The target is a pyridoxamine 5'-phosphate oxidase family protein from Actinomycetes.

Target sequence, possibly a single domain: MRHLATLTTLNTNGSPHVVPVGFTFDQPTLTARVITSGGSVKARNAAREGARAALCQVDGARWLTLSGQIRVLTDTEAVADAENRYARRYRIPKVNPQRVVLIMDVVKMMGRSA

Starting nanobody, numbered sequentially rather than by an antibody scheme: QVQLQESGGGLVQAGGSLRLSCAAAGRTFSISKMGWFRQAPGKEREFVGTMELDNGKTYYADSVKGRFIISRDNAKNTVYLQMNSLKPEDTAVYYCAALQRYDSDGFLTLYWGQGTQVTVSS

The predicted pose of the binder on its target:
């Protein structure tokens, strides 16, 4: 079973909002994806212009932090692509008509591979 | 630390060609990938293409496949982006990126260049 990550987004007042998420990472394009409900706090935080975020996954001594700018896509094709990527890594997600995808354009990576 | 220096940008007419260079300097050992991204004013960053340095395998965005070619010069730690059949839509600041793995700590680090402007006139 793939480990979840924490997603940190910033609230309007600059305080952190931190929740567990599944995510997928496309290393060639440096793009991370999180599927979530459109009304969630993480989605509202990601929808603000210039929003920044970080994903951190820990697996024993191995870890990876991805950080960068985050945005929300709502179109059917983008959501379906993210759902398919999620299903390949985790499981087929439950039907959610309010689903959106959070896209992180990764600008910093830190991690330990072994 | 790794420093990335892009060069080769400029003004070119549609249908023309440009070759961008990205020279890596400093502690360049264990750079595993180098690639290109671009950003036009008011638009999101766009992936252009990347190369895995140990086997030469390349990946391209659909918008540039068949027109852009990544190559390298290992003697100079330099990666190139040959841009052919340029279109006005290719106008952007082009950034080089490199992924390095520090074996002593196992840390991964991503580096970016400063960017070079490419302008394609119609």
């Amino acid at each position: 079973m793939r480990h979840l990550a924490t997603l940190t987004t910033l609230n309007t007042n600059g305080s952190p909002h931190v929740v567990p998420v599944g995510f997928t990472f496309d290393q060639p394009t440096l793009t991370a994806r999180v599927i979530t409900s459109g009304g969630s706090v993480k989605a509202r935080n990601a929808a603000r212009e210039g929003a920044r975020a970080a994903l951190c996954q820990v697996d024993g001594a191995r870890w990876l932090t991805l950080s960068g700018q985050i945005r929300v896509l709502t179109d059917t094709e983008a959501v379906a692509d993210a759902e398919n990527r999620y299903a390949r890594r985790y499981r087929i997600p439950k039907v959610n008509p309010q689903r959106v995808v959070l896209i992180m354009d990764v600008v910093k990576m830190m991690g330990r591979s072994a | 630390q790794v420093q990335l220096q892009e060069s080769g940008g400029g003004l070119v007419q549609a249908g023309g060609s440009l070759r961008l260079s990205c020279a890596a300097a400093g502690r360049t050992f264990s750079i595993s990938k180098m690639g290109w991204f671009r950003q036009a004013p008011g638009k999101e960053r766009e992936f252009v293409g990347t190369m895995e340095l140990d086997n030469g395998k390349t990946y391209y965005a659909d918008s540039v496949k068949g027109r852009f070619i990544i190559s390298r010069d290992n003697a100079k730690n330099t990666v190139y982006l040959q841009m052919n059949s340029l279109k006005p839509e290719d106008t952007a600041v082009y950034y080089c990126a490199a992924l390095q793995r520090y074996d002593s700590d196992g840390f991964l680090t991503l580096y970016w260049g400063q960017g070079t402007q490419v302008t394609v006139s119609s």

Every structure and binding outcome here is a computed prediction, with no measured affinity behind it.

## Round 1

The first mutations are p.Thr50His/p.Asp105Gly/p.Leu108Ile/p.Leu110Gln. In CDR2, Thr50 rests against target Pro28. In CDR3, Asp105 grazes target Arg112, Leu108 hydrogen-bonds backbone to backbone with target Gly111, and Leu110 nestles among target Leu30, Val107 and Met109.

Under these mutations, predicted affinity drops sharply, and the starting design remains the incumbent. The variant cannot be placed reliably. A polar glutamine in that greasy patch is a plausible cause, though the mutations cannot be separated.

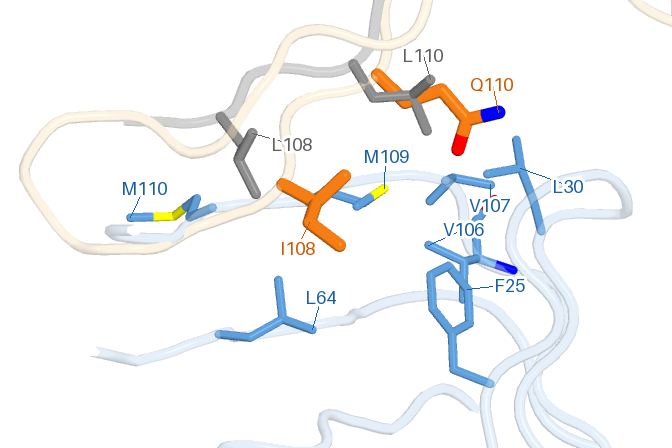
Here p.Leu108Ile/p.Leu110Gln is laid onto the earlier pose near target Leu30, Val107 and Met109, with old side chains gray, new ones orange and target residues blue. In every panel, a dashed line is a polar contact in that particular model; only those that persist from model to model count as bonds in the text.

## Round 2

Next is p.Gly106His/p.Leu108Ile. Both CDR3 residues bond through their backbones, Gly106 to target Ser113 and Leu108 to target Gly111.

This variant is predicted to bind more strongly, and it becomes the incumbent. Both bonds survive, and His106 now lies against target Ala114. The ring may add contact that glycine cannot, while β-branched isoleucine may favor an extended backbone.

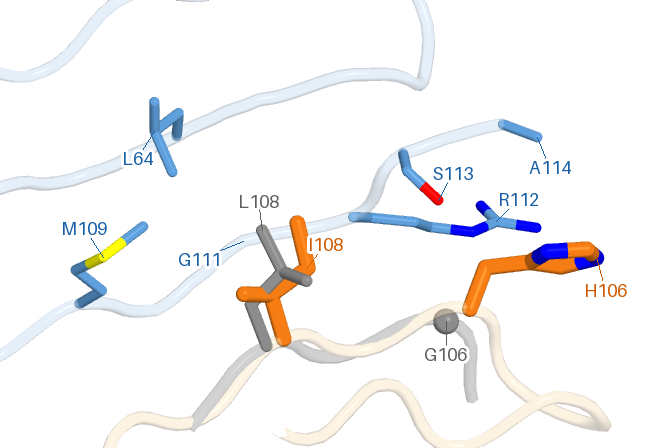
The p.Gly106His/p.Leu108Ile pair is shown with target Gly111, Ser113 and Ala114.

## Round 3

In p.Arg101Trp/p.Leu110Ile, CDR3's Arg101 only brushes target Ser113, whereas Leu110 sits against target Leu30 and Met109.

The sequence containing this pair is predicted to bind far more loosely than the incumbent, with no dependable pose. Isoleucine is still hydrophobic, so either its shape fits poorly or the bulky tryptophan disturbs the loop.

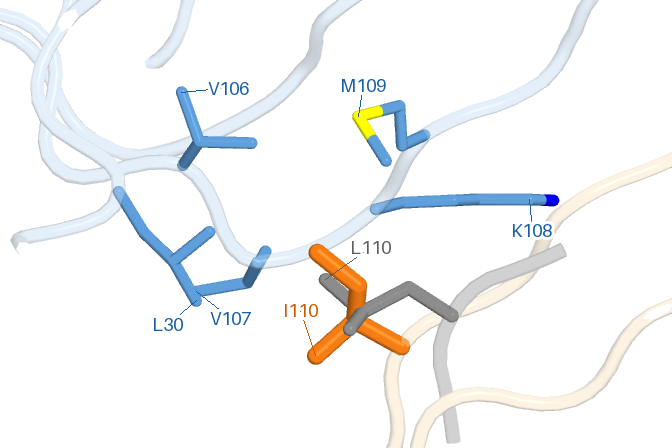
A close-up shows p.Leu110Ile among target Leu30, Val107 and Met109.

## Round 4

With p.Leu99Arg/p.Thr109Ser, both CDR3 positions face target Met109: Leu99 presses on it, and Thr109 just reaches it.

Predicted binding strength seems far lower than the incumbent's, and the binder's placement is uncertain. A long, charged arginine against methionine looks more disruptive than removing threonine's methyl group.

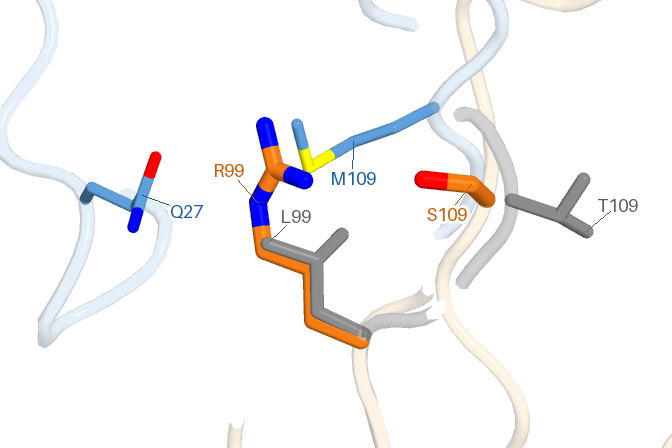
The p.Leu99Arg/p.Thr109Ser variant is laid onto the earlier pose beside target Gln27 and Met109.

## Round 5

The pair p.Asp105Val/p.Thr109Ser alters peripheral residues, with Asp105 skimming target Arg112 and Thr109 skimming target Met109.

Here's what it does in the model: it leaves affinity about unchanged, so the incumbent stays. Val105 makes no lasting contact, and Ser109 remains marginal. The binder's Ile108 gains packing and Leu110 a backbone bond, both with target Met109, without evident benefit. Since Ser109 is tolerated here, Arg99 probably caused the previous loss.

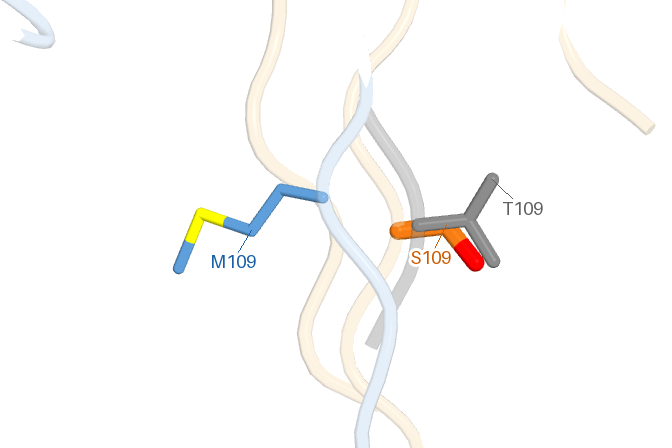
The p.Thr109Ser mutation appears beside target Met109.

## Round 6

Now comes p.Arg101His/p.Phe107His/p.Ile108Gly/p.Leu110Ile. Arg101 lightly touches target Ser113, and Phe107 grazes target Trp63 and Gly111. Ile108 bonds to the backbone of target Gly111, while Leu110 contacts target Leu30 and Met109.

Under this set, computed affinity falls steeply, and no convincing complex forms. Glycine may make the paired backbone too flexible, and Ile110 is again a suspect.

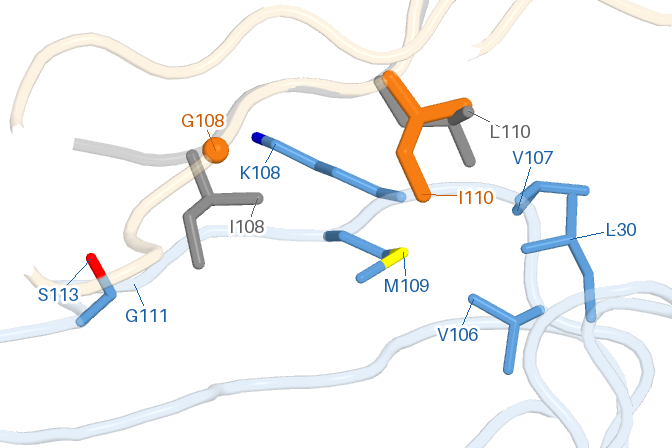
The p.Ile108Gly/p.Leu110Ile mutations are laid onto the earlier pose near target Leu30, Met109 and Gly111.

## Round 7

In p.Leu99Pro/p.Thr109Tyr, the outgoing leucine leans on target Met109, which the threonine scarcely reaches.

The variant is expected to bind much more weakly than the incumbent, and its pose is unresolved. Proline removes a backbone NH and could distort the base of CDR3, while tyrosine may crowd its neighbors.

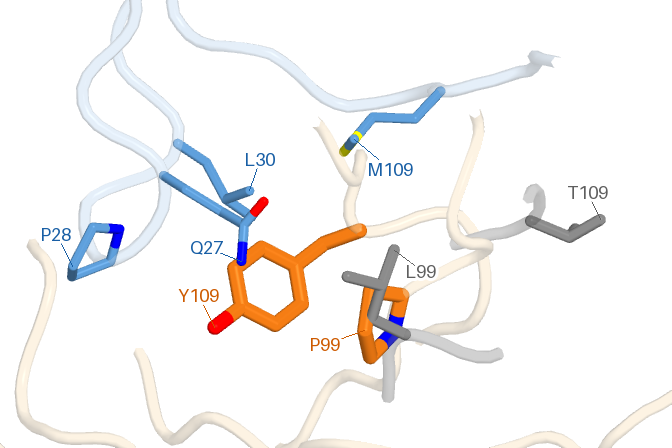
The p.Leu99Pro/p.Thr109Tyr variant is laid onto the earlier pose by target Gln27, Leu30 and Met109.

## Round 8

The single mutation p.Leu110Gly removes the side chain that lies against target Leu30 and Met109.

This sequence is predicted to bind far more loosely, with no trustworthy pose. Here the loss belongs to one position. Leu110 probably anchors CDR3 by filling a hydrophobic patch, and glycine would leave that patch empty and loosen the backbone.

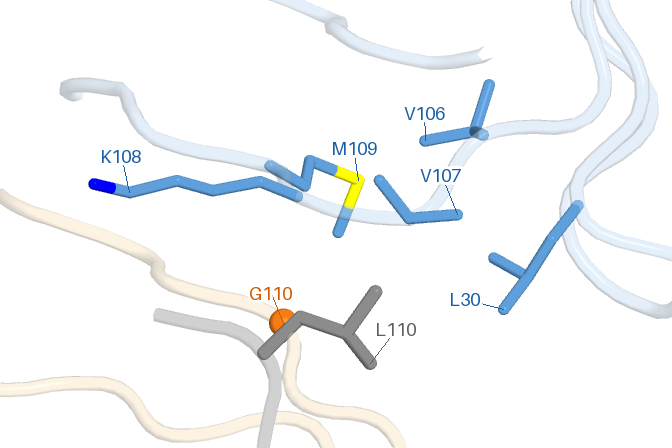
A close-up shows p.Leu110Gly with target Leu30, Val107 and Met109.

## Round 9

The mutations p.Ile108Leu/p.Leu110Ile exchange isomers. Ile108 bonds to the backbone of target Gly111, and Leu110 meets target Leu30 and Met109.

Modelled binding strength seems far below the incumbent's, and the binder finds no settled position. Leu108 was compatible with the starting complex, so suspicion falls on Ile110. Branching nearer the backbone may spoil the fit despite equal size.

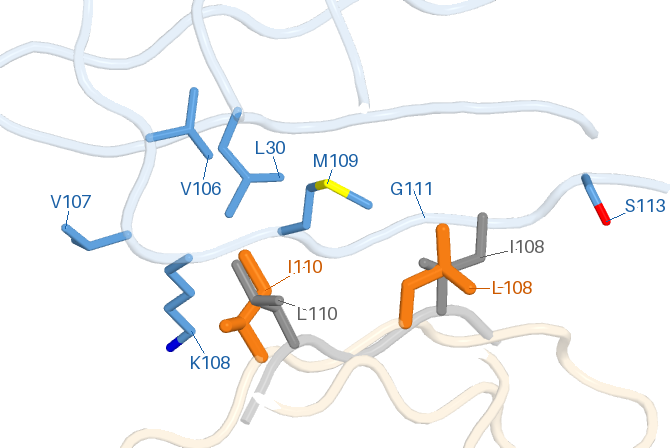
The p.Ile108Leu/p.Leu110Ile pair is shown with target Leu30, Met109 and Gly111.

## Round 10

In p.His106Asn/p.Phe107Glu, His106 bonds to the backbone of target Ser113 and covers target Ala114, while Phe107 brushes target Trp63 and Gly111.

Here's what the pair is predicted to do: it lowers affinity, so the incumbent stands. Asn106 keeps the backbone bond but loses target Ala114, and Glu107 grazes only target Gly111. Reduced packing could explain this, consistent with histidine having helped earlier.

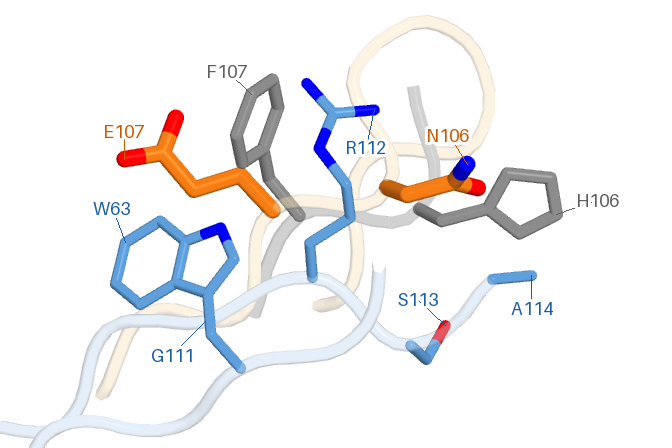
The p.His106Asn/p.Phe107Glu pair appears with target Trp63, Gly111, Ser113 and Ala114.

## Round 11

With p.Thr50Gln/p.Arg101Lys, both outgoing residues make only glancing contact, Thr50 with target Pro28 and Arg101 with target Ser113.

Under these mutations, predicted affinity goes down greatly, and no reliable pose emerges. Such light contacts hardly explain it. Since lysine preserves the charge, position 50 may lack room for a longer residue, which would also fit the earlier histidine.

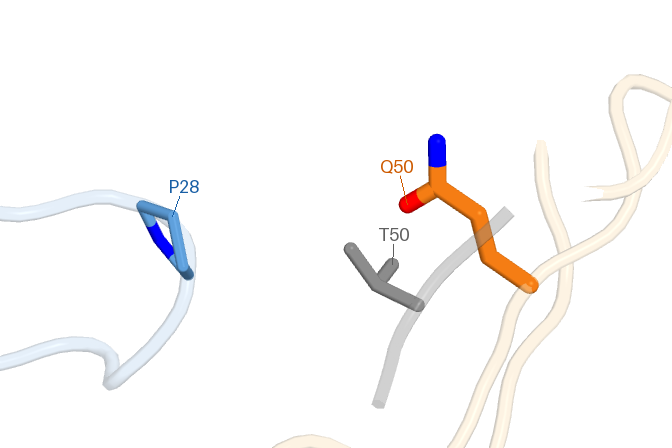
A close-up shows p.Thr50Gln beside target Pro28.

## Round 12

The next set is p.Leu99Trp/p.Asp105Asn/p.Thr109His/p.Leu110Phe. Both leucines contact target Met109, and Leu110 also meets target Leu30. Asp105 and Thr109 skim target Arg112 and Met109, respectively.

This variant is expected to bind far more weakly than the incumbent, and its docking is uncertain. Large rings converging on target Met109 may overfill the space, though no single mutation can be blamed.

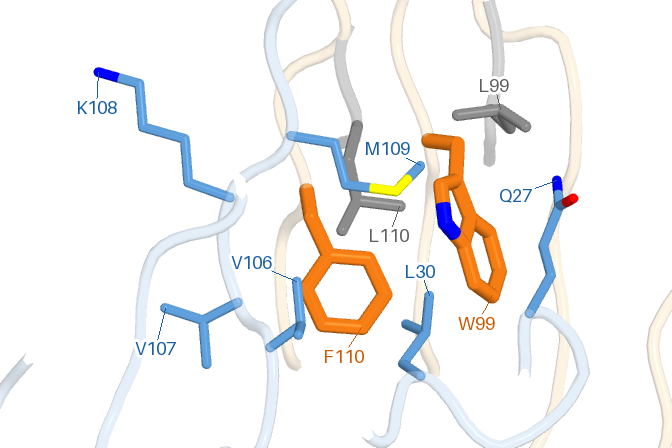
The p.Leu99Trp/p.Leu110Phe mutations are shown with target Gln27, Leu30 and Met109.

## Round 13

In p.Leu99Phe/p.Phe107Trp/p.Ile108Thr/p.Thr109Asn, Leu99 rests on target Met109 and Thr109 grazes it. Phe107 brushes target Trp63 and Gly111, and Ile108 bonds to the latter's backbone.

The sequence is predicted to bind much more loosely, without a credible pose. An aromatic at 99 may again be too bulky, and the more polar residue at 108 could contribute.

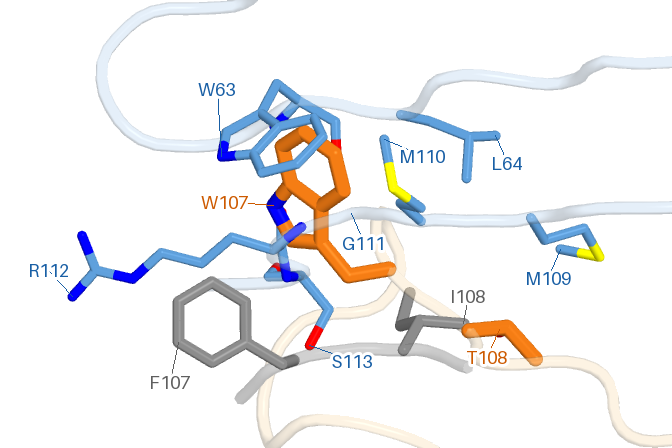
The p.Phe107Trp/p.Ile108Thr mutations are laid onto the earlier pose near target Trp63, Gly111 and Arg112.

## Round 14

The set p.His106Tyr/p.Phe107Leu/p.Ile108His/p.Leu110Ile runs along CDR3. His106 engages target Ser113 and Ala114, Phe107 skims target Trp63 and Gly111, Ile108 bonds to target Gly111, and Leu110 contacts target Leu30 and Met109.

Computed binding strength seems far lower than the incumbent's, and the complex is poorly defined. Every variant carrying Ile110 has fared this way, so little can be inferred about its companions.

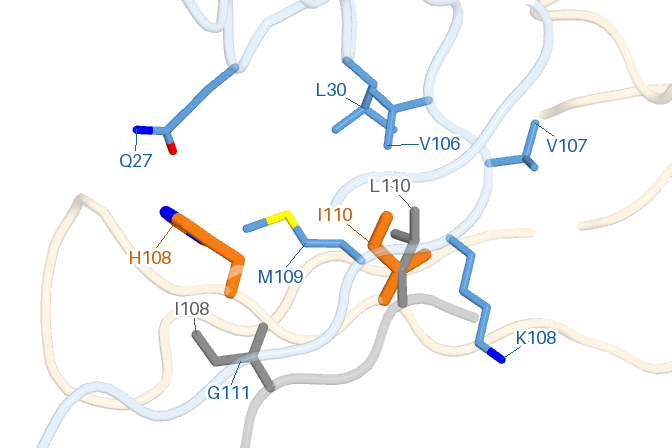
The p.Ile108His/p.Leu110Ile mutations appear with target Leu30, Met109 and Gly111.

## Round 15

In p.Ile108Leu/p.Leu110Phe, the outgoing isoleucine bonds to the backbone of target Gly111, and the leucine lies against target Leu30 and Met109.

Here's what this does in the prediction: it lowers affinity drastically, leaving no secure pose. Because Leu108 merely restores the starting residue, Phe110 is the likelier cause. The patch apparently selects for shape as well as hydrophobicity.

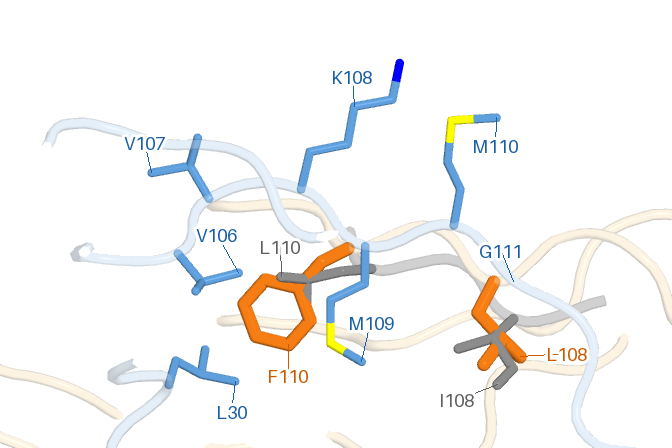
The p.Ile108Leu/p.Leu110Phe pair is shown with target Leu30, Met109 and Gly111.

## Round 16

The mutation p.Lys33Leu lies in CDR1, where lysine makes only slight contact with target Gln27.

Under p.Lys33Leu, predicted affinity goes up, giving a new incumbent. Leu33 settles against target Gln27 and Pro28, and a compact nonpolar side chain probably suits this helical turn better than a flexible, charged one.

Elsewhere, the binder's Thr50 gains a hydrogen bond to the backbone of target Pro28, Tyr59 contacts that proline, and Ile108 meets target Met109. Framework Glu44 loses its packing against target Arg71, and Arg45 its bond to target Leu30, suggesting a small shift in seating.

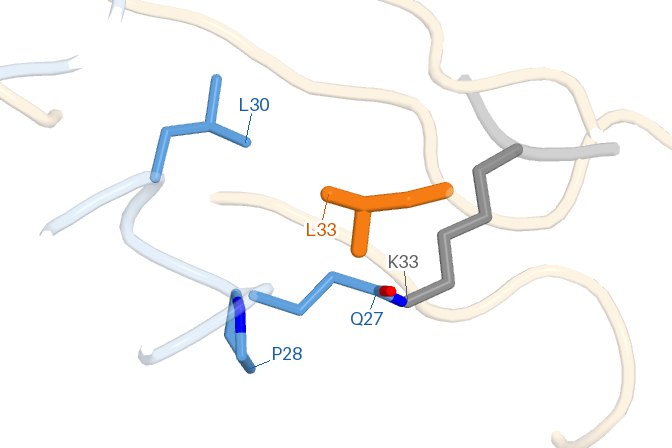
A close-up shows p.Lys33Leu with target Gln27, Pro28 and Leu30.

## Round 17

In p.Glu52Tyr/p.Leu99Ile, CDR2's Glu52 grazes target Pro28, while Leu99 now contacts both target Gln27 and Met109.

This variant is predicted to bind more strongly, and it takes over as the incumbent. Tyr52 hydrogen-bonds to target Gln27 and lies against target Pro28, while Ile99 keeps leucine's partners. The binder's Thr50 also gains packing against that proline, and Leu110 against target Lys108. Aromatic rings pair well with proline, making tyrosine the likelier contributor, although it is never tested alone.

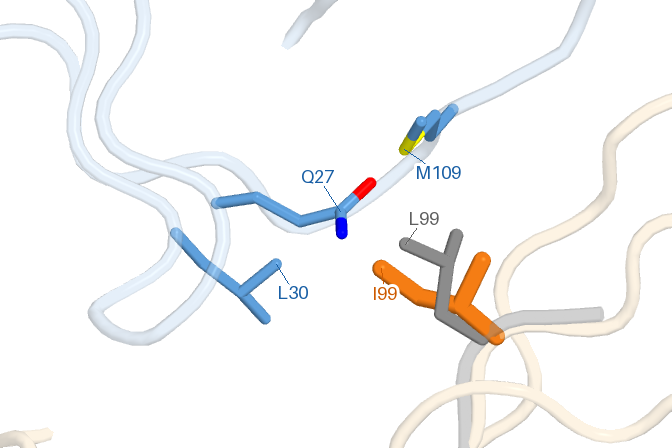
The p.Leu99Ile mutation appears with target Gln27, Leu30 and Met109.

## Round 18

The mutations are p.Tyr59Val/p.His106Asp/p.Phe107Asn/p.Leu110Gln. Tyr59 rests on target Pro28, His106 engages target Ser113 and Ala114, and Phe107 now leans on target Arg112. Leu110 contacts target Leu30, Val107, Lys108 and Met109, also bonding to the methionine's backbone.

This sequence is predicted to bind far more loosely than the incumbent, and it cannot be placed with confidence. Losing Leu110 might suffice, but the other mutations also remove rings from the interface.

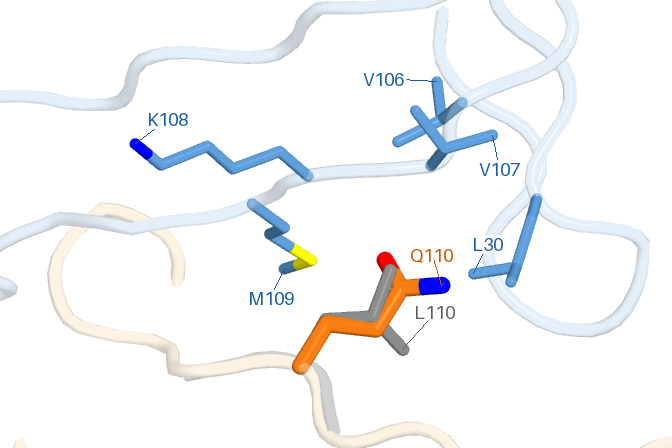
The p.Leu110Gln mutation is laid onto the earlier pose among target Leu30, Val107, Lys108 and Met109.

## Round 19

In p.Ser30Gly/p.Arg101Glu/p.Tyr102Asp/p.Phe107Leu, neither Ser30 in CDR1 nor Tyr102 in CDR3 has a lasting target contact. Arg101 brushes target Gln27, and Phe107 lies against target Arg112.

Predicted binding strength seems higher than the incumbent's, and all four mutations are kept. Gly30 and Asp102 make no persistent contact, Glu101 still brushes target Gln27, and Leu107 only grazes target Gly111. These contacts do not explain the gain, which might reflect loop conformation or the more negative charge.

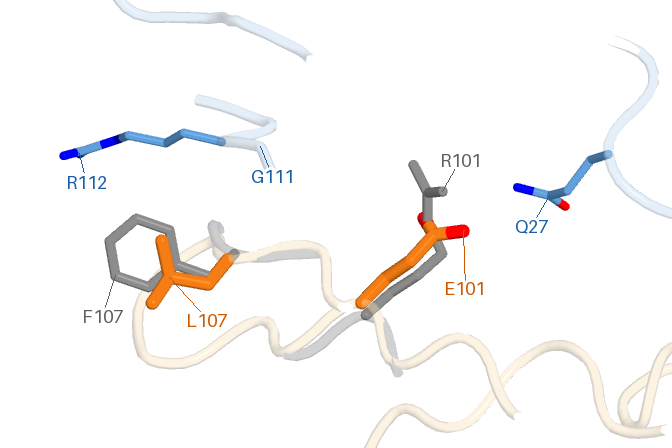
The p.Arg101Glu/p.Phe107Leu mutations are shown with target Gln27, Gly111 and Arg112.

## What this target favors

The best design combines the mutations from rounds 2, 16, 17 and 19. It is predicted to bind far better than the start, with a confidently modelled interface.

Final sequence: QVQLQESGGGLVQAGGSLRLSCAAAGRTFGISLMGWFRQAPGKEREFVGTMYLDNGKTYYADSVKGRFIISRDNAKNTVYLQMNSLKPEDTAVYYCAAIQEDDSDHLITLYWGQGTQVTVSS

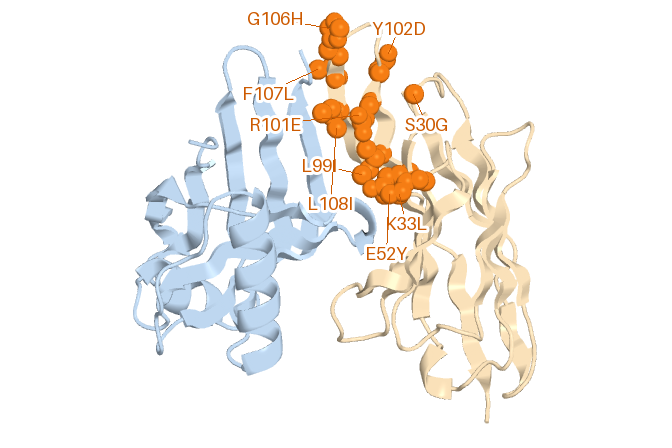
The whole final complex shows the target in pale blue and the binder in pale orange, with side chains that differ from the start as orange spheres.

The predictions favor backbone pairing along the target's terminal strand and tail. The binder's Leu110, Ile108 and His106 bond to target Met109, Gly111 and Ser113, respectively, and framework Arg45 and Trp112 bond to the backbones of target Val106 and Val107. Leucine is strongly favored at 110, covering target Leu30, Val107 and Met109. Isoleucine suits 108, and histidine at 106 adds contact with target Ala114.

Around target Gln27 and Pro28, the predictions favor nonpolar packing with well-placed hydrogen bonds: leucine at binder position 33, a small threonine at 50, and tyrosines at 52 and 59. Leucine or isoleucine at 99 bridges target Gln27 and Met109, while framework Phe37 and Phe47 cover target Thr29.

The predictions argue against replacing binder Leu110, even with isoleucine. Arginine, proline or aromatics at 99 and larger residues at 50 also look unfavorable, though they appear only alongside other mutations. Binder positions 101, 102, 105, 107 and 109 tolerate at least some substitutions and seem safer places to explore.